# Side-chain replacements in an antibody Fv against an anti-sigma factor antagonist

The target is an anti-sigma factor antagonist: MPENHVRRGAAEQTGHGAAEARRAPGGATVLPLRGDIDLLTVPALAERLDALTACPSPDLVLDLRPVDFIDCAGLGVLCRARNRTLARRGRLRLVADSPCFLRMLRVTGLSGVFEVHRQLPAACR

The starting Fv, with its heavy and light chains each numbered sequentially: VH: QVQLVQSGAEVKKPGSSVKVSCKASGGTYSELDISWVRQAPGQGLEYLGWIDADEDKTKYNEKFKGRVTITADKSTSTAYMELSSLRSEDTAVYYCARPGDDVVFDLSIRYWGQGTMVTVSS VL: DVVMTQSPLSLPVTLGQPASISCRSSQSLLNKNGNNLLYWFQQRPGQSPRRLIYKGWLRDSGVPDRFSGSGSGTDFTLKISRVEAEDVGVYYCMQMFKFPHTFGQGTKLEIK

Predicted complex (target, then binder):
Amino acid sequence: MPENHVRRGAAEQTGHGAAEARRAPGGATVLPLRGDIDLLTVPALAERLDALTACPSPDLVLDLRPVDFIDCAGLGVLCRARNRTLARRGRLRLVADSPCFLRMLRVTGLSGVFEVHRQLPAACR
Amino acid sequence: QVQLVQSGAEVKKPGSSVKVSCKASGGTYSELDISWVRQAPGQGLEYLGWIDADEDKTKYNEKFKGRVTITADKSTSTAYMELSSLRSEDTAVYYCARPGDDVVFDLSIRYWGQGTMVTVSS
Amino acid sequence: DVVMTQSPLSLPVTLGQPASISCRSSQSLLNKNGNNLLYWFQQRPGQSPRRLIYKGWLRDSGVPDRFSGSGSGTDFTLKISRVEAEDVGVYYCMQMFKFPHTFGQGTKLEIK
Repeated sequence: MPENHVRRGAAEQTGHGAAEARRAPGGATVLPLRGDIDLLTVPALAERLDALTACPSPDLVLDLRPVDFIDCAGLGVLCRARNRTLARRGRLRLVADSPCFLRMLRVTGLSGVFEVHRQLPAACR
Repeated sequence: QVQLVQSGAEVKKPGSSVKVSCKASGGTYSELDISWVRQAPGQGLEYLGWIDADEDKTKYNEKFKGRVTITADKSTSTAYMELSSLRSEDTAVYYCARPGDDVVFDLSIRYWGQGTMVTVSS
Repeated sequence: DVVMTQSPLSLPVTLGQPASISCRSSQSLLNKNGNNLLYWFQQRPGQSPRRLIYKGWLRDSGVPDRFSGSGSGTDFTLKISRVEAEDVGVYYCMQMFKFPHTFGQGTKLEIK
């Protein structure tokens, strides 16, 4: 593996942010996120999400269940992806079942902002 | 899967009360967030009120002020709607309804009980 | 109360043809988070209502993709791209922006 300072490999070497995106049978793009979503990992994730929300009517599912930690920078990148998706008449869904994350959404006033599912919708499996 | 099973049909006289039950089943989910909606024969849908048993909160449509009481028993996963001082225009099918389990923060109604016919006649 | 007005109230449709149902509210249903708190239900003859569309345009799982919702603010539309025999019934819009939540009068869809 090349060193961390080479090209796109640095984001993959941190092992945080995102796994490989896939197209679900229902047409949605499913992106599992894992590890820490924070100030260090957000720049690479934001670039990835910008690419995934650049099409007309993007249909994106972010699976947050493997995420260990997310801070305000992480919430910010999710808000950015949501705003880009809405601007293009698309749909952003989050998959999350962590009581800690759900509580964070409530206390930050984001519980009404995101469409959150406890499990992957059947069409996305 | 979540099911809402309501008590059976009732025939009542004007001035009496009726209490309809709604049992949530099909899982280990203990929260009771139940709405009540009625439909007079050949008519549209009318929202009566709502209960969140975990927060001990109720909310009632003012049209029915003082006549509707919504309660819940979490130990049996059952909600109740009692309508008092019955009139002939209260003849309707009464439905309970709840949000889905799969969408978080969704307070809208998705799953409906089978309905309970309440007939008010002399 | 928020008044919900549906049109048409009766909608005879030929099998395989599109159908469109309008719902208008007396005030905007668009909340501060950009969600329209507008919902569509189908009630087949003799059955309980079934939710088709939530937040104006989002289709519930298990609802055929020939059903779609659109609109924003005060004007909303439910469309069926190709009507099938099983689509017979009454369709209701409902708002959850302001309590008490209120329904439109219903649109009865029938096969010609």

All structures and binding outcomes here are computed predictions, and none has been tested by experiment.

## 1. Heavy D102N + F105M

For the mutant carrying heavy D102N + F105M, the predicted association with the target is strongly disfavored relative to the starting Fv, which remains the template.

Both positions lie in CDR-H3. In the template, heavy D102 makes a backbone-to-backbone hydrogen bond with target R118, while the ring of heavy F105 rests against target L102, L105, R106, S111 and V116. The mutant cannot be placed reliably on the target, so its contacts are unknown. Exchanging a rigid aromatic ring for a flexible methionine could loosen the packing, but a charge is removed at the same time and the two effects cannot be separated.

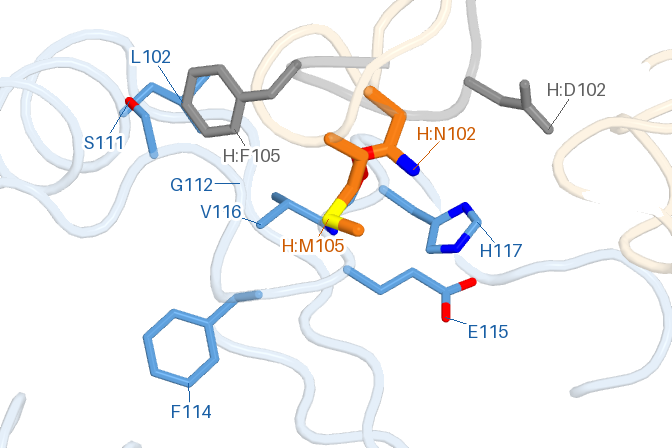
Heavy D102N + F105M, with old side chains in gray, new ones in orange and target residues, including L102, S111 and V116, in blue. Here and below, any dashes link polar atoms that lie close in one sampled model; the text counts only contacts that most of the models share.

## 2. Light N33F

In the light N33F mutant, predicted recognition of the target is intact but no better, and the template is kept.

Light N33, in CDR-L1, hydrogen-bonds to target R82 through its backbone and to the backbone of target G112 through its side chain. Phenylalanine keeps the first bond and the packing against target G112 and V113, but cannot form the second. The amide's bond appears to be dispensable, or else offset by the larger nonpolar surface.

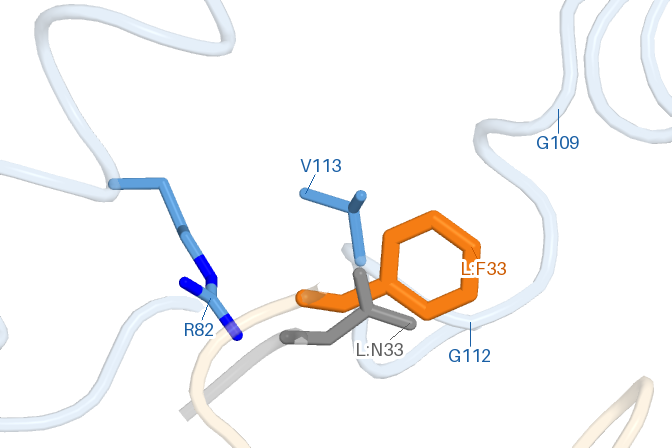
Light N33F beside target R82, G112 and V113.

## 3. Light N33F + N35D

By the model's reckoning, light N33F + N35D gives about as good a binder as the template. Neither replacement is carried forward.

Both CDR-L1 asparagines give up their hydrogen bonds to the backbone of target G112. Light F33 still lies against target V113 and holds its backbone bond to target R82, while light D35 forms a salt bridge with that arginine. The new ion pair may simply balance what is lost.

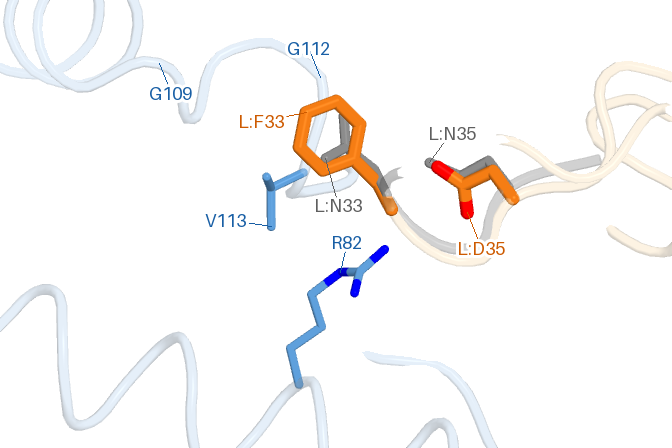
Light N33F + N35D with target R82, G112 and V113.

## 4. Heavy G100D

Heavy G100D likely makes a better binder than the template, and this mutant becomes the new template.

Neither glycine nor aspartate at this CDR-H3 position keeps a persistent contact with the target. The gains appear elsewhere: heavy E31 forms a salt bridge with target R118, and heavy D102 both hydrogen-bonds to and leans against target Q119. Aspartate allows fewer backbone conformations than glycine, so it may steady the loop in a shape that presents nearby residues better.

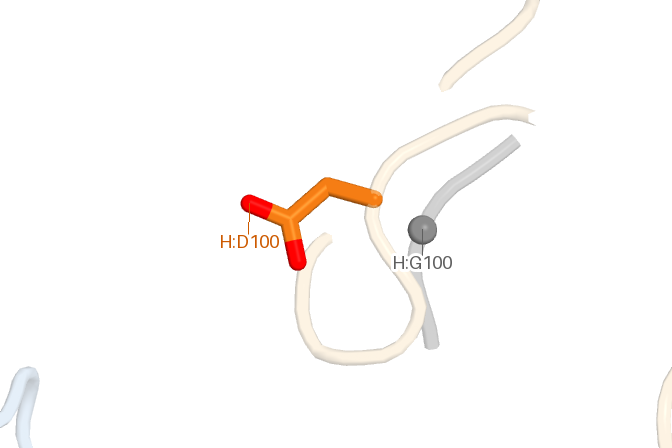
Heavy G100D, with no target residue close enough to be drawn.

## 5. Heavy D102G

Heavy D102G is expected to leave the Fv about as able to bind the target as before, and the template stands.

Glycine loses the aspartate's contacts with target Q119 but preserves the main-chain hydrogen bond with target R118. Heavy T28 and Y29 now meet target Q119, while heavy D101 loses a backbone bond to target R118. The side chain at heavy 102 thus seems optional, which points to F105M as the likelier source of the loss in the first mutant.

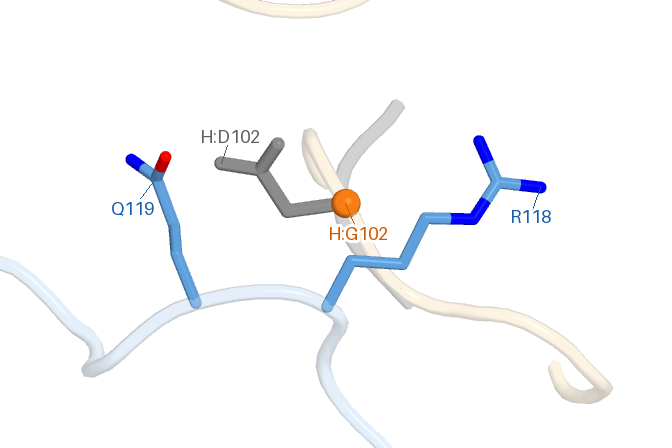
Heavy D102G next to target R118 and Q119.

## 6. Light W57Y

The light W57Y mutant is predicted to be a stronger binder than the template, and it takes over that role.

In CDR-L2, the tryptophan lies against target loop residues R89 and G90. Tyrosine stays against this loop and adds a hydrogen bond to the backbone of target G90. Nearby, the backbone of light R59 gains a bond to target R91. The smaller ring may let the two loops fit together better, although this mutant does not separate the effect of ring size from that of the hydroxyl.

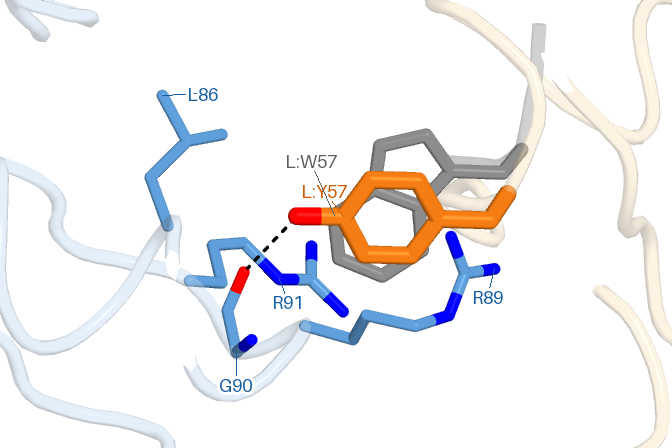
Light W57Y with target L86, R89, G90 and R91.

## 7. Heavy F105V

With heavy F105V, the modelled association is strongly disfavored relative to the template, so phenylalanine stays.

Heavy F105 spans target L102, L105 and R106 on a helix, together with target S111 and V116 in the following loop. Valine reaches only target S111. It is nonpolar too, but short and branched close to the backbone. Hydrophobic character alone therefore seems insufficient here, and the side chain probably needs the reach and breadth to cover the leucines.

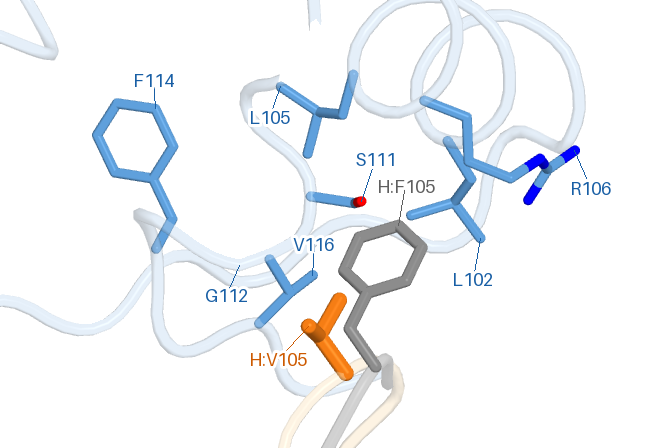
Heavy F105V among target L102, L105, R106, S111 and V116.

## 8. Light R59E

In the light R59E mutant, computed recognition of the target is poorer, and the replacement is set aside.

The backbone of light R59, in CDR-L2, hydrogen-bonds to target R91. Glutamate only grazes that residue and forms no salt bridge, despite its complementary charge. Since the original contact runs through the main chain, the arginine side chain presumably contributes in some indirect way.

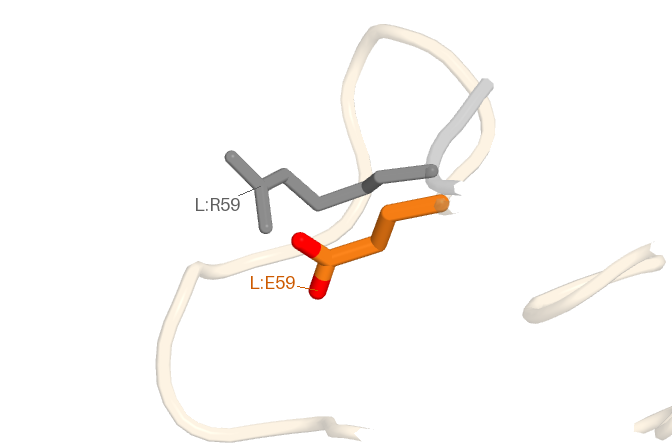
Light R59E, with no target residue near enough to appear.

## 9. Light R59G

The model rates the light R59G mutant a far weaker binder than the template, which keeps its arginine.

Glycine retains the backbone bond to target R91, so the contacts do not explain the loss. Glutamate and glycine both fare worse, one without the bond and one with it. This suggests that the arginine side chain itself matters, perhaps by supporting the local conformation of the light chain.

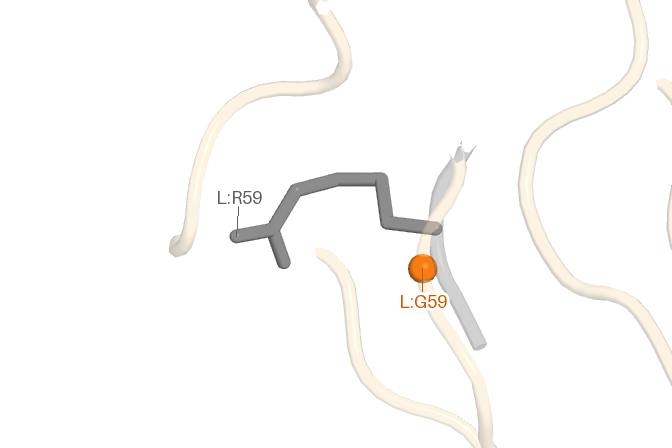
Light R59G, with no target residue within drawing range.

## 10. Heavy E31D + D101P

Heavy E31D + D101P is predicted to give a better binder than the template, and both replacements are carried forward.

In CDR-H1, the shorter heavy D31 keeps the salt bridge that glutamate makes with target R118. In CDR-H3, heavy D101 has a backbone hydrogen bond to the same arginine, whereas proline only brushes it. These contacts do not account for the gain. Proline may stiffen the loop, or aspartate may hold the ion pair with less side-chain freedom, but neither replacement can be credited alone.

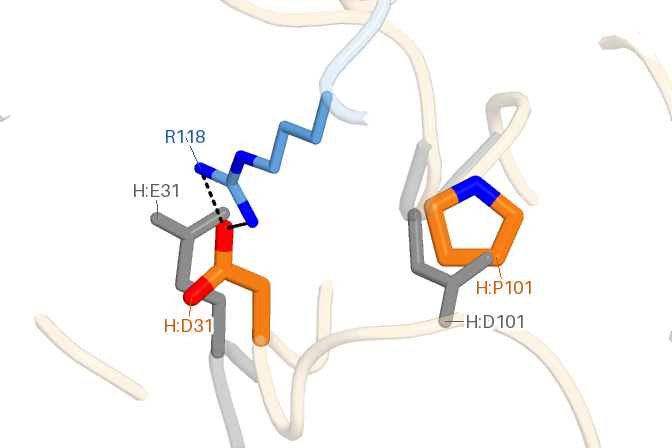
Heavy E31D + D101P around target R118.

## 11. Heavy Y29R + D31S

Heavy Y29R + D31S is expected to leave the Fv's ability to bind about the same, and the template is unchanged.

Arginine at heavy 29 lies against target R118 as tyrosine does, though it brings two positive charges together. Serine at heavy 31 gives up the salt bridge and makes no lasting contact. Both changes look electrostatically unfavorable, so their tolerance suggests that charge pairing counts for little here, possibly because water screens it.

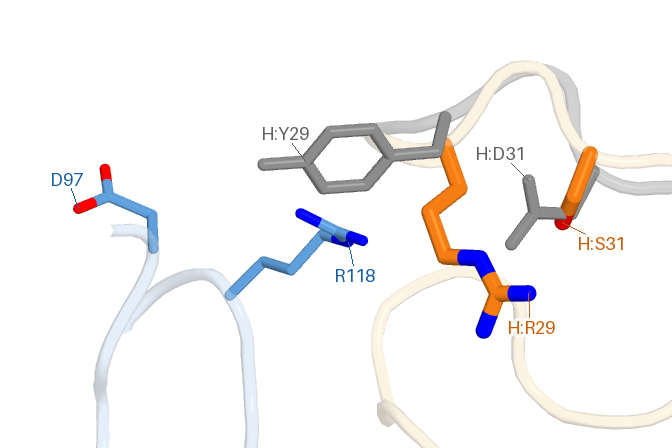
Heavy Y29R + D31S near target D97 and R118.

## 12. Light Y57F

The light Y57F mutant is essentially no different from the template in predicted binding. Tyrosine is retained.

Without the hydroxyl, the hydrogen bond to the backbone of target G90 disappears, and the ring settles against target L86 and R89 instead of R89 and G90. That bond is apparently not essential. Tyrosine's advantage over tryptophan more plausibly comes from the fit of a single six-membered ring.

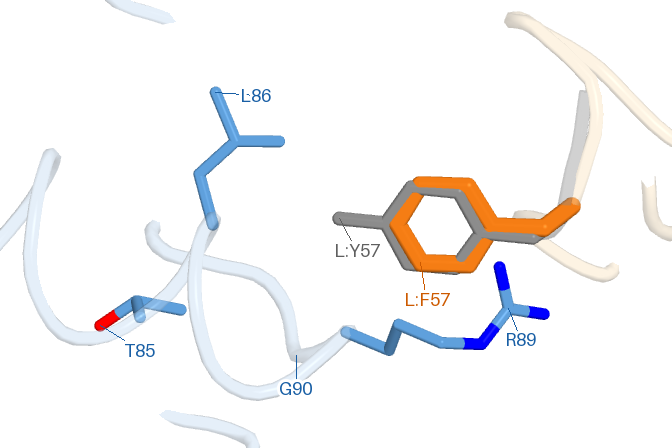
Light Y57F beside target T85, L86, R89 and G90.

## 13. Heavy T28Q + light Y57K

For the Fv carrying heavy T28Q + light Y57K, association is computed to be much less favorable than for the template. Neither replacement is kept.

In CDR-H1, glutamine loses the contact that heavy T28 makes with target Q119. Light K57 gives up tyrosine's hold on target R89 and G90 and only skims target L86. The backbone bond from light G69 to target R89 also goes. New packing of heavy D102 against target Q119, and of light N33 against target G112, does not compensate. A flexible cation is plausibly a poor substitute for a ring beside an arginine-rich loop, although the heavy-chain replacement may share the blame.

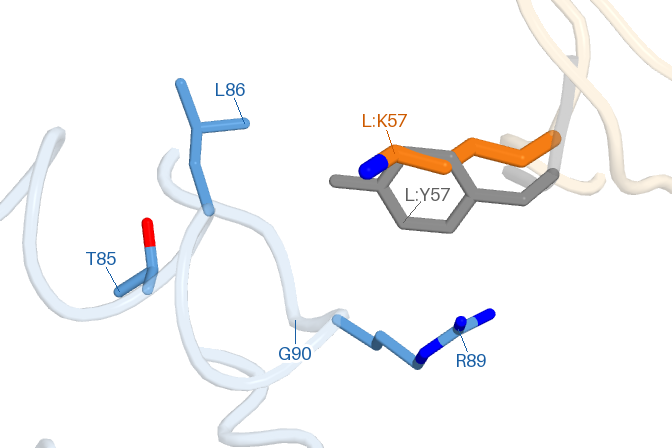
Light Y57K with target T85, L86, R89 and G90.

## 14. Light N33E

In the light N33E mutant, modelled recognition of the target is preserved without gain, and the template stays.

Glutamate keeps the main-chain bond to target R82 and trades the hydrogen bond to target G112 for packing against target G112 and V113. Amide, aromatic and acidic side chains all perform alike at light 33, as would be expected if the useful contact belongs to the backbone.

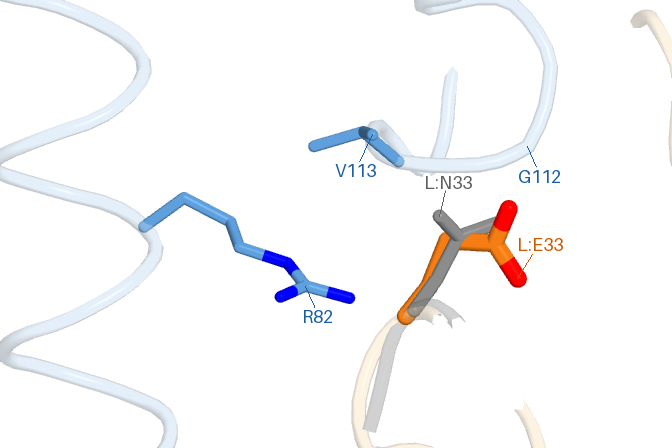
Light N33E next to target R82, G112 and V113.

## 15. Heavy Y29F + D31S

By the model's estimate, the heavy Y29F + D31S mutant binds about as well as the template, and it is not adopted.

Heavy F29 rests on target R118 without needing a hydroxyl, while heavy S31 again forfeits the salt bridge to that residue. Losing the ion pair is tolerated alongside either replacement at heavy 29, which strengthens the inference that it contributes little.

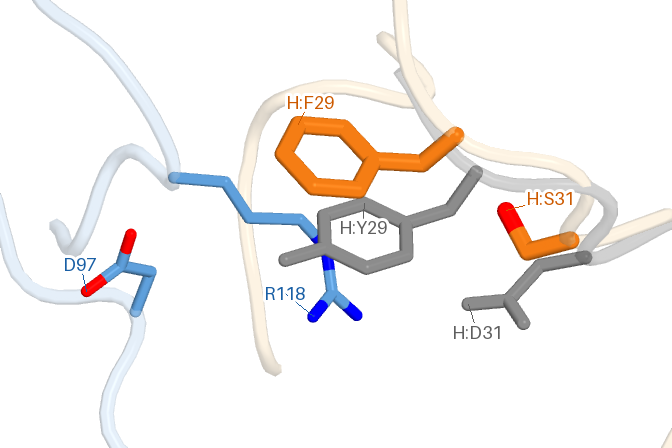
Heavy Y29F + D31S with target D97 and R118.

## 16. Light Y54R + Y57W

Light Y54R + Y57W is predicted to make a far poorer binder than the template, so both tyrosines remain.

Light Y54, a framework residue, hydrogen-bonds to target R91 and E115 and lies against the latter. Arginine forms a salt bridge with target E115 but puts its charge close to target R91. Light W57 touches target R89 and loses the contacts with target G90. The backbone bonds from light R59 to target R91 and from light G69 to target R89 vanish, as does the contact of heavy F105 with target R106. Tryptophan already ranks below tyrosine at light 57, and charge repulsion may add to that cost, but their shares are unresolved.

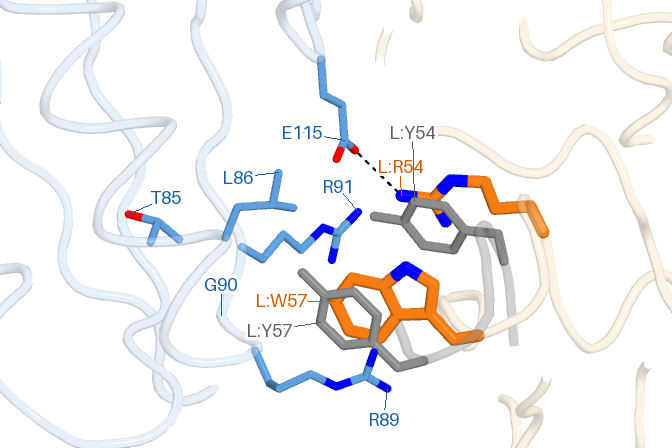
Light Y54R + Y57W among target L86, R89, G90, R91 and E115.

## The final design and what the target favors

The best design carries heavy E31D + G100D + D101P and light W57Y, and its predicted binding is far better than that of the starting Fv.

Its sequence: VH: QVQLVQSGAEVKKPGSSVKVSCKASGGTYSDLDISWVRQAPGQGLEYLGWIDADEDKTKYNEKFKGRVTITADKSTSTAYMELSSLRSEDTAVYYCARPDPDVVFDLSIRYWGQGTMVTVSS VL: DVVMTQSPLSLPVTLGQPASISCRSSQSLLNKNGNNLLYWFQQRPGQSPRRLIYKGYLRDSGVPDRFSGSGSGTDFTLKISRVEAEDVGVYYCMQMFKFPHTFGQGTKLEIK

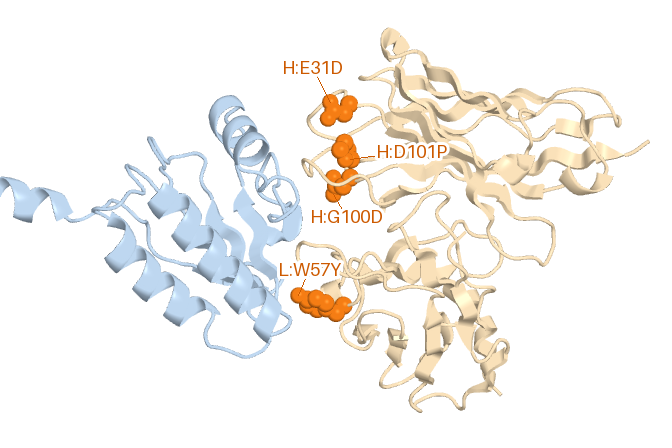
The whole final complex, with the target in pale blue, the Fv in pale orange and the side chains that differ from the start as orange spheres.

The predictions favor an interface carried by CDR-H3 and the region around CDR-L2. In CDR-H3, they favor a large aromatic side chain at heavy 105 against target L102, L105 and R106. Beside it, heavy V104 adds nonpolar packing, and the backbones of heavy 104 and 102 pair with those of target V116 and R118. Aspartate is preferred to glycine at heavy 100, and proline at heavy 101 is favored together with heavy D31, perhaps for reasons of loop shape.

On the light chain, the predictions favor tyrosine or phenylalanine at 57 against target R89 and arginine at 59, with light Y54 left in place to bridge target R91 and E115. Light 33 and 35 and heavy 29, 31 and 102 tolerate some change of side chain.

The changes to avoid are shrinking heavy F105 to valine, putting glutamate or glycine at light 59, and returning to tryptophan at light 57. Positive charges at light 54 or 57, beside the target's arginines, also look unfavorable, although that evidence comes only from double mutants.